Substitutions in an antibody Fv designed against an Arenibacter heavy-metal-associated domain-containing protein

The target is a heavy-metal-associated domain-containing protein from Arenibacter, possibly just one domain of it.

Target sequence: MWAVAKIQHLKTDADRLKIIRNLNRILDIRVVDVDVLEGKLFFRYKNSFAFEQAKRELYRIGYPMITYTRSGEPNESTDQSYWT

Starting Fv, with heavy chain (HC) and light chain (LC) each numbered sequentially: VH: QVQLQQSDAELVKPGASVKISCKASGYDFTGNSMHWAKQKPEQGLEWIGYIYPSNGDTKYNEKFKGKATLTADKSSSTAYMQLNSLTSEDSAVYFCKRRALGHWGQGTTLTVSS VL: DIQMTQSPASLSVSVGETVTITCRASENGYGMVAWYQQKQGKSPQLLVYAESILADGVPSRFSGSGSGTQYSLKINSLQSEDFGSYYCQHFDLDSWTFGGGTRLEIK

Folding the sequences together gives this model.
Amino acid sequence: MWAVAKIQHLKTDADRLKIIRNLNRILDIRVVDVDVLEGKLFFRYKNSFAFEQAKRELYRIGYPMITYTRSGEPNESTDQSYWT
Amino acid sequence: QVQLQQSDAELVKPGASVKISCKASGYDFTGNSMHWAKQKPEQGLEWIGYIYPSNGDTKYNEKFKGKATLTADKSSSTAYMQLNSLTSEDSAVYFCKRRALGHWGQGTTLTVSS
Amino acid sequence: DIQMTQSPASLSVSVGETVTITCRASENGYGMVAWYQQKQGKSPQLLVYAESILADGVPSRFSGSGSGTQYSLKINSLQSEDFGSYYCQHFDLDSWTFGGGTRLEIK
Repeated sequence: MWAVAKIQHLKTDADRLKIIRNLNRILDIRVVDVDVLEGKLFFRYKNSFAFEQAKRELYRIGYPMITYTRSGEPNESTDQSYWT
Repeated sequence: QVQLQQSDAELVKPGASVKISCKASGYDFTGNSMHWAKQKPEQGLEWIGYIYPSNGDTKYNEKFKGKATLTADKSSSTAYMQLNSLTSEDSAVYFCKRRALGHWGQGTTLTVSS
Repeated sequence: DIQMTQSPASLSVSVGETVTITCRASENGYGMVAWYQQKQGKSPQLLVYAESILADGVPSRFSGSGSGTQYSLKINSLQSEDFGSYYCQHFDLDSWTFGGGTRLEIK
């Protein structure tokens, strides 16, 4: 399964490297691409549990997921798990 | 605006080498991979490889290992692809592109002719 | 490497018709699928990525769909500027494979 996520504070190569390092430690997550120009993260995940782990880790390291689109979902979703 | 300006068309003899340039503007060159692709006339696209300019990390399609060498100059925001031991099979249009899903250069036509 | 089998290889249609182009992956995809348009003598332009997300500035008459091994690009109400070649691409960290292309011609 795939996700494309808009990531808050993702602006530099240092941000990209920090995100890659921390997310690739999650067993069922693989970062595929990072667009620092648009602040977008492209990653694979095995199941919904892994997706939630990625959201939690991104929040923990200071790069919260704002919105996301996942494979099989036609519309963008807003992540409110850690913002409300 | 993101721009990728490639060097002019090349006409070269078999056995020579060529170095194609791709000058980037409108984004952070070092924080984005630069990909390269080959397109022969009336044929599809082939991925050659990428380079990350920030640290020089490269990955190549196995078909192009030994044929292509990718480099980047951070100070001029320019990526380069060198093609060695040219044959007529290397005659194609070569594109640079920002990331796997990014912007494309205009293409550089390479003609290898005796 | 995942192979992408694109069909049809060419298609002759009239302005105003609806067109569907398909790609089949050789195995259940681990990667993401994108679609490009290429005009004669120009570089490819991204239309759709992540199966169904329209790139900025792409008209809503374009739509992508698919999952697993089957992916489609649909063009509703074809316009004269839509003629050209179309390519699918599967990409992952370790695989970047293009489909063979579809040439879309005016009838």

Every structure and every effect of a substitution described here is predicted by computation, not measured.

The first mutant is LC Glu51Asp, in CDR-L2, where the glutamate only grazes target Trp2. The computed result is tighter binding to the target. Asp51 rests against Trp2 and forms a salt bridge with target Arg44, while LC Ala50 gains a backbone hydrogen bond to Trp2. The shorter side chain probably places the same charge where Arg44 can meet it. This mutant becomes the parent sequence.

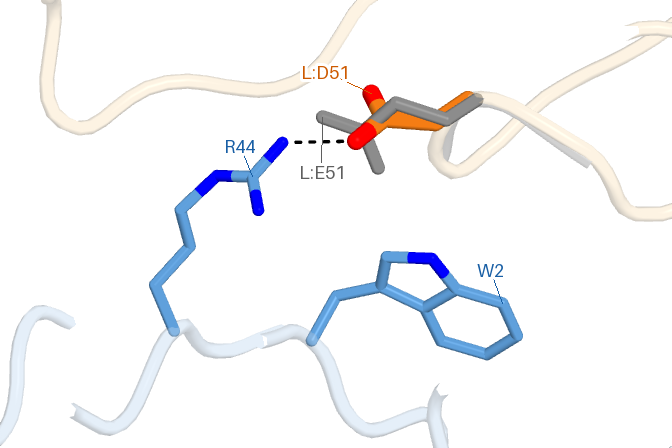
LC Glu51Asp with target Trp2 and Arg44, the earlier binder overlaid on the new pose; in close-ups the old side chain is gray, the new one orange and the target blue. In every panel, a dashed line is a polar contact in that particular model; the text follows the consensus of the predictions, so the two can differ.

HC Arg99Gly removes a CDR-H3 side chain that forms salt bridges with target Asp33 and Asp35. With the parent sequence as the baseline, predicted affinity stays about level. Gly99 has no lasting contact, but the binder repositions and HC Tyr52 and Ser54 hydrogen-bond to target Asp33 and Arg16, respectively, which may offset the loss. The parent sequence is kept.

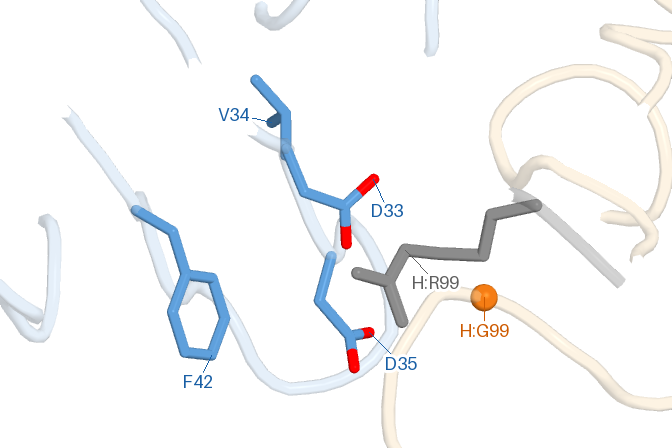
HC Arg99Gly with target Asp33, Val34, Asp35 and Phe42.

In HC Leu101Arg + LC Gly31Pro + LC Ala50Val + LC Ile53Val, the original leucine lies against target Phe42, Gly31 makes a backbone hydrogen bond to target Arg44, and Ala50 and Ile53 contact target Trp2, with Ile53 also reaching Val4. In terms of predicted binding, this is a large step backward. No reliable complex emerges, and no single substitution can be blamed.

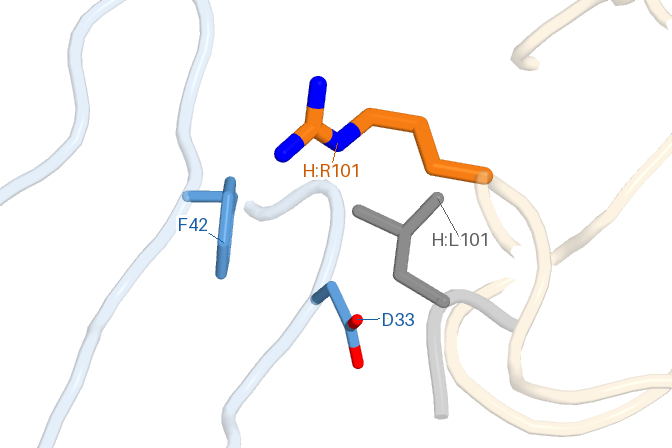
HC Leu101Arg with target Asp33 and Phe42.

LC Ala50Ile alone enlarges the CDR-L2 residue that sits against target Trp2 and hydrogen-bonds to it through the backbone. The binder bearing it is predicted to engage the target far less tightly than the parent sequence does. Its placement is uncertain; a bulky, branched side chain may be hard to fit so close to the tryptophan.

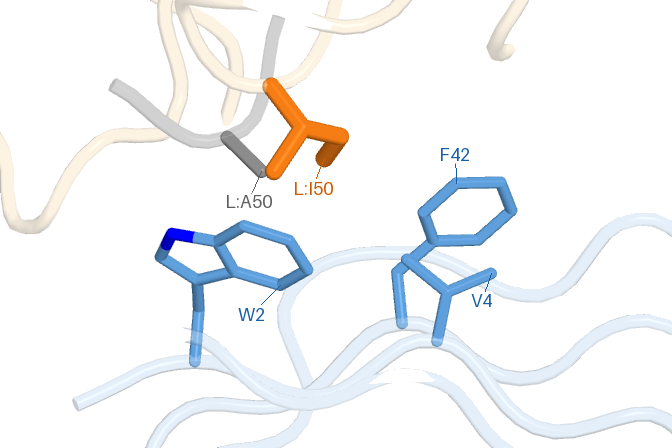
LC Ala50Ile with target Trp2, Val4 and Phe42.

LC Ser52Ala takes the hydroxyl from a CDR-L2 residue that just brushes target Trp2. The calculation gives essentially unaltered binding. Alanine makes the same glancing contact, so the hydroxyl seems to contribute little. The parent sequence stays as it is.

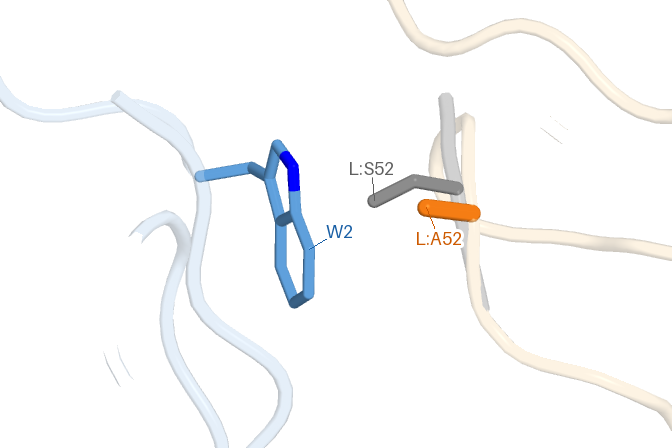
LC Ser52Ala with target Trp2.

HC Asn32Asp + HC Asn55Asp + HC Ala100Ile + LC Ser95Arg alters peripheral positions: Asn32 grazes target Val36, Ala100 grazes target Asp33, and the others have no persistent contact. Relative to the parent sequence, the set raises predicted affinity. The new side chains do not explain why, since Asp32 and Arg95 lie near like charges, target Asp35 and Arg30. The benefit may be indirect: HC Arg99 trades its Asp35 salt bridge for packing on target Val34 and a hydrogen bond to that residue's backbone, and HC Leu101 reaches target Glu38. All four substitutions enter the parent sequence.

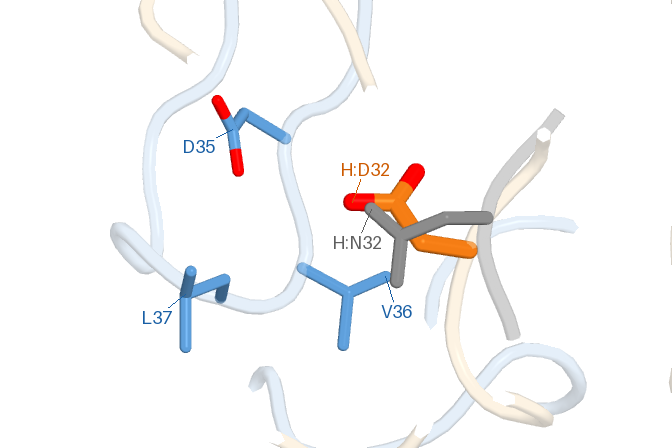
HC Asn32Asp with target Asp35, Val36 and Leu37.

The next mutant is HC Gly31Arg + LC Tyr30Gly + LC Asp51Asn + LC Leu93Ile. On the target, Gly31 skims Asp13 and Val36, Tyr30 lies against Arg30 and makes a backbone hydrogen bond to Arg44, Asp51 pairs with Arg44, and Leu93 contacts Val31 and Val32. Modelled binding falls far behind the parent sequence. HC Arg31 bonds to the backbone of target Lys11 and Ile93 still packs, but Leu93's backbone bond to Val32 is gone, as are Tyr30's contacts and the Asp51 salt bridge. Any of these losses could contribute.

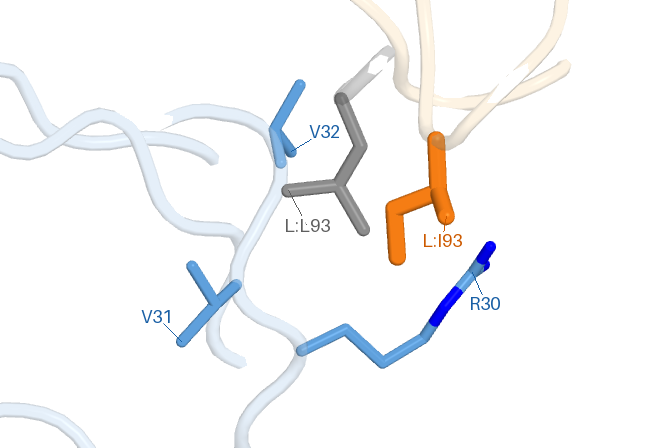
LC Leu93Ile with target Arg30, Val31 and Val32, the earlier binder overlaid on the new pose.

HC Tyr52Asn + HC Leu101Met + LC Tyr49Gln + LC Ala50Val replaces Tyr52, which contacts target Asp13 and Arg16, Leu101 and Tyr49, which both meet target Phe42, and Ala50, beside target Trp2. This binder is expected to hold the target less tightly than the parent sequence does. Asn52 hydrogen-bonds to Asp13 but leaves Arg16, and Gln49 hardly reaches Phe42. Met101 stays on Phe42, and Val50 fits against target Trp2, Val4 and Phe42. The lost aromatic packing is a plausible cost, though the effects cannot be separated.

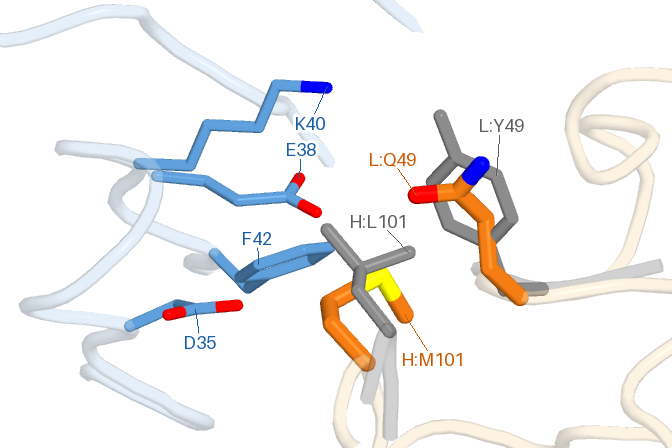
HC Leu101Met + LC Tyr49Gln with target Asp35, Glu38, Lys40 and Phe42.

LC Tyr49Lys changes only the framework tyrosine lying against target Phe42. Computed binding is much weaker, and the complex has no dependable arrangement. Lysine probably substitutes poorly for ring-to-ring packing, and it brings positive charge toward target Lys40.

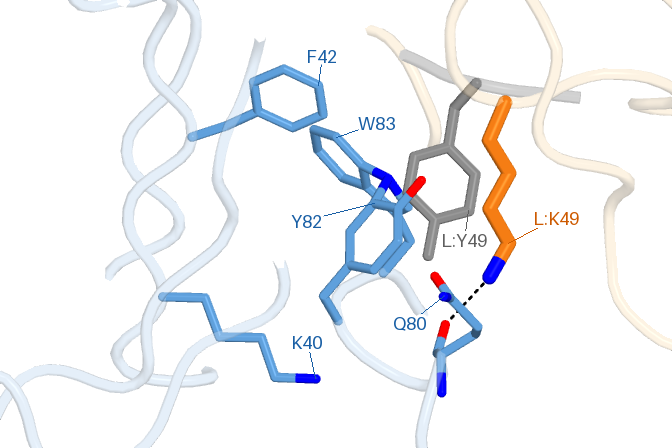
LC Tyr49Lys with target residues including Lys40 and Phe42.

In HC Tyr27Met + HC Arg98Asp + LC Met32Val + LC Tyr49Met, the original Tyr27 and Arg98 contact target Leu37, and Arg98 pairs with target Asp35. Met32 spans target Trp2, Val32, Phe42, Phe43 and Arg44, and Tyr49 adjoins Phe42. Against the parent sequence, the combination sharply lowers predicted affinity. No trustworthy pose results. Reversing the charge that faces Asp35 and trimming the side chains around Phe42 are both possible causes.

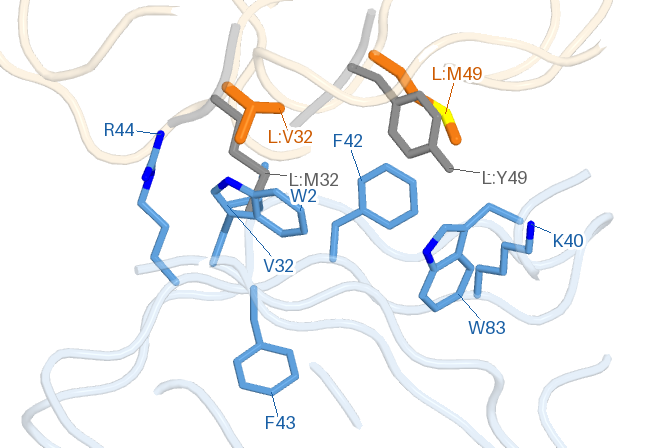
LC Met32Val + LC Tyr49Met with target residues including Trp2, Val32, Phe42 and Arg44.

HC Leu101Asn puts a polar group in CDR-H3 where leucine rests on target Glu38 and Phe42. For predicted binding, it is a step backward from the parent sequence. Asn101 hydrogen-bonds to target Asp35, but the leucine's packing disappears, along with the salt bridge from HC Arg98 to Asp35. The new bond apparently does not repay those losses.

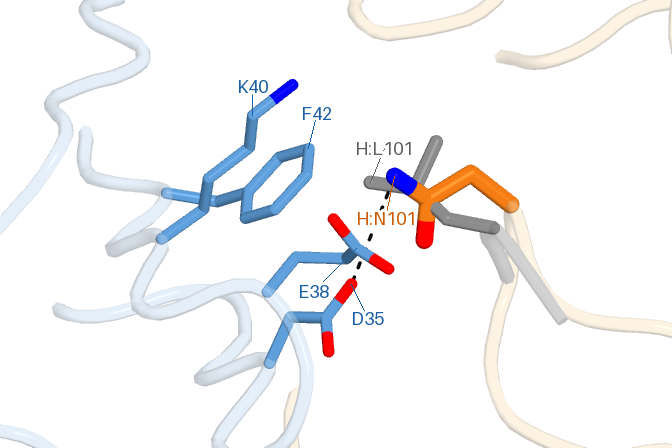
HC Leu101Asn with target Asp35, Glu38, Lys40 and Phe42.

LC Tyr49Trp enlarges the aromatic ring next to target Phe42. The modelled binder engages the target much less tightly than the parent sequence does. Trp49 keeps Phe42 and adds target Val4, yet HC Arg99 loses its packing on target Val34 and LC Leu93 on target Val31. The larger ring may disturb the wider fit, so aromatic character alone seems insufficient here.

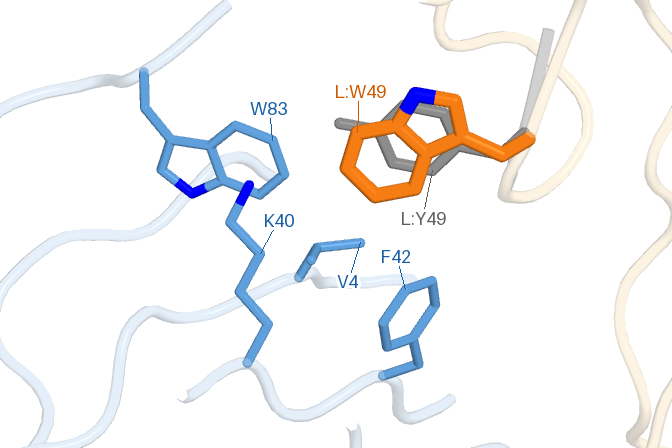
LC Tyr49Trp with target Val4, Lys40, Phe42 and Trp83.

LC Asp94Pro, in CDR-L3, removes a negative charge lying near target Asp33. The prediction is for far weaker binding. Pro94 makes no sustained contact, the binder moves, and HC Tyr52, Arg99 and Leu101 each lose some packing. Proline restricts the backbone and may distort the loop beside LC Leu93, outweighing any relief of repulsion.

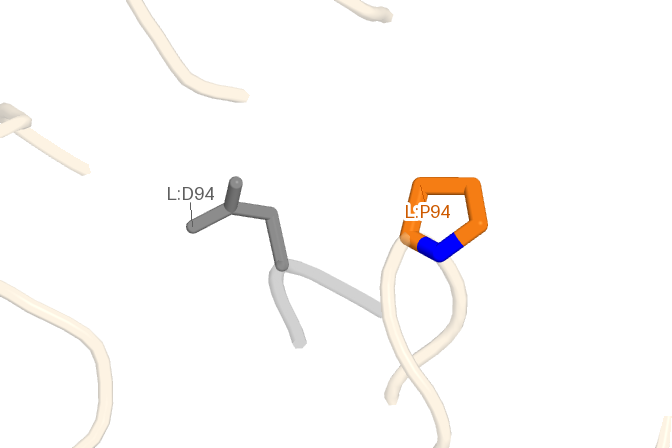
LC Asp94Pro, with the earlier binder overlaid on the new pose and no target residue near enough to draw.

HC Arg98Trp + HC Arg99Asn + LC Tyr49Val + LC Asp92Trp replaces the salt-bridge partners of target Asp35 (Arg98), Asp33 (Arg99) and Arg30 (Asp92), as well as the tyrosine on target Phe42. Taking the parent sequence as the baseline, computed affinity drops steeply. The binder finds no convincing position, and the cost cannot be divided among the lost charges and the lost ring.

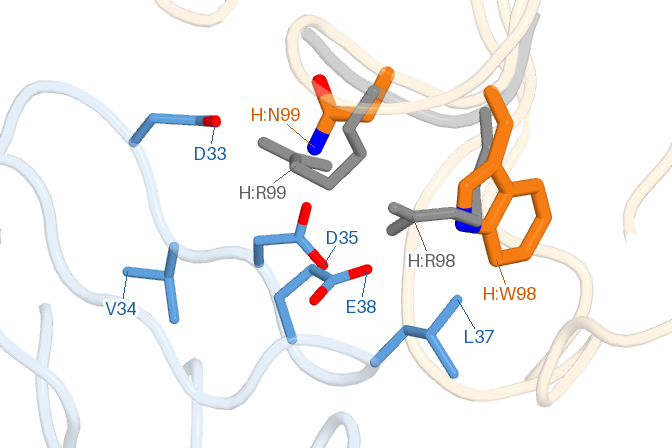
HC Arg98Trp + HC Arg99Asn with target Asp33, Val34, Asp35, Leu37 and Glu38, the mutant overlaid on the earlier pose.

LC Met32Phe swaps the CDR-L1 methionine nestled among target Trp2, Val32, Phe42, Phe43 and Arg44. In predicted binding, it is a major setback from the parent sequence. Phe32 touches the same residues, so the contacts explain little. A rigid ring may follow this surface less well than flexible methionine.

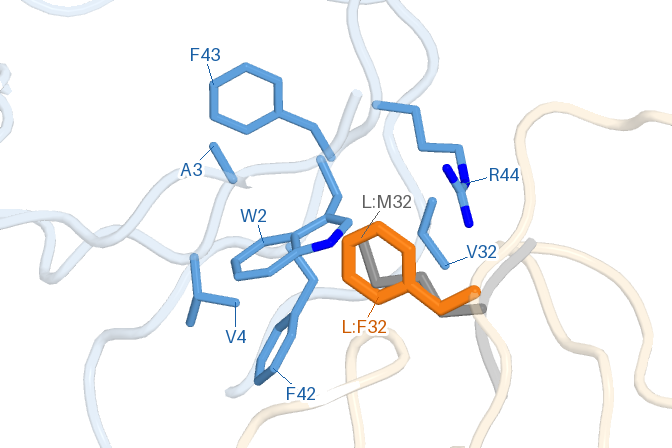
LC Met32Phe with target residues including Trp2, Val32, Phe42 and Arg44.

HC Arg99Gly now comes in a background where the arginine pairs with target Asp33, bonds to the Val34 backbone and lies along Val34 and Asp35. The binder bearing it is predicted to engage the target more tightly than the parent sequence does. Gly99 has no stable contact, but HC Asp32 now packs on target Val36 and hydrogen-bonds to the backbone of Val36 and Leu37. Removing the arginine may let CDR-H1 settle onto this target loop. The same substitution was neutral before Asp32 and its companion substitutions arrived, so the benefit appears to depend on context. Gly99 joins the parent sequence.

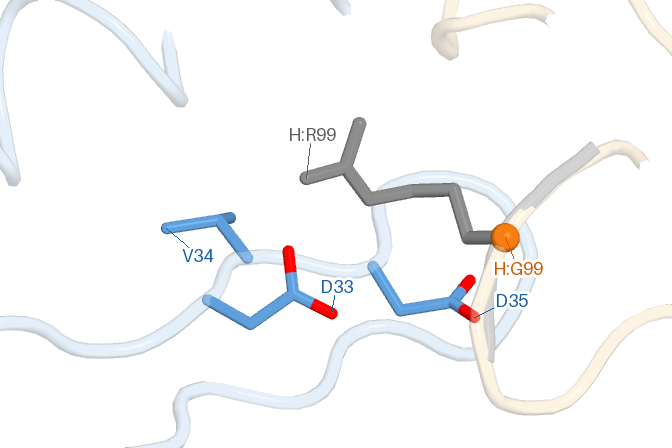
HC Arg99Gly with target Asp33, Val34 and Asp35.

LC Asp51Asn, on its own, neutralizes the residue that contacts target Trp2 and pairs with target Arg44. Computed binding is far weaker. Asn51 stays against Trp2, but the salt bridge is lost, the binder shifts and LC Gly31 loses its backbone bond to Arg44. Together with the glutamate comparison, this suggests that both charge and length matter here.

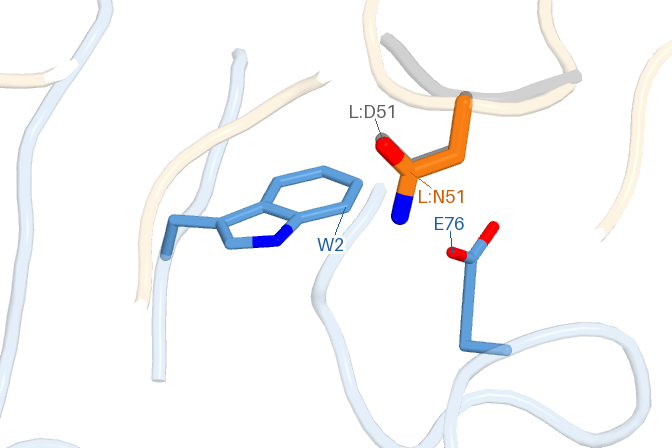
LC Asp51Asn with target Trp2 and Glu76, the earlier binder overlaid on the new pose.

The best design carries HC Asn32Asp + HC Asn55Asp + HC Arg99Gly + HC Ala100Ile + LC Glu51Asp + LC Ser95Arg. It is predicted to bind far better than the starting Fv, with a confidently modelled interface.

Best design: VH: QVQLQQSDAELVKPGASVKISCKASGYDFTGDSMHWAKQKPEQGLEWIGYIYPSDGDTKYNEKFKGKATLTADKSSSTAYMQLNSLTSEDSAVYFCKRGILGHWGQGTTLTVSS VL: DIQMTQSPASLSVSVGETVTITCRASENGYGMVAWYQQKQGKSPQLLVYADSILADGVPSRFSGSGSGTQYSLKINSLQSEDFGSYYCQHFDLDRWTFGGGTRLEIK

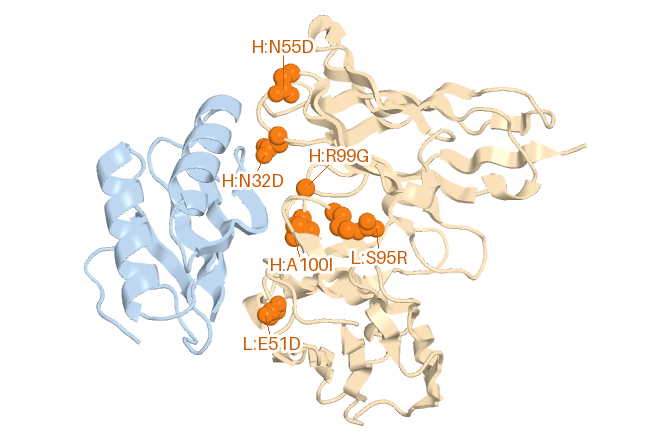
The whole final complex, with the target pale blue, the binder pale orange and side chains that differ from the start as orange spheres.

The predictions favor closely fitted cover for the target's exposed strand residues Trp2, Val4, Val32 and Phe42. That means flexible methionine at LC 32, tyrosine at LC 49, small alanine at LC 50 and hydrophobic leucine at HC 101. Beside this patch, target Arg44 is best met by a short acid, LC Asp51.

The favored design also keeps HC Arg98 on target Asp35 and Leu37, HC Tyr52 on target Arg16, and LC Leu93 backbone-bonded to target Val32, although these positions were changed only in combinations. Glycine at HC 99 is favored in the background that includes HC Asp32, which then binds the backbone of target Val36 and Leu37.

The predictions argue against extra bulk at LC 32, 49 and 50, lysine at LC 49, asparagine at HC 101 or LC 51, and proline at LC 94. They also show that an added contact need not help, and that a nearby like charge need not rule out a design.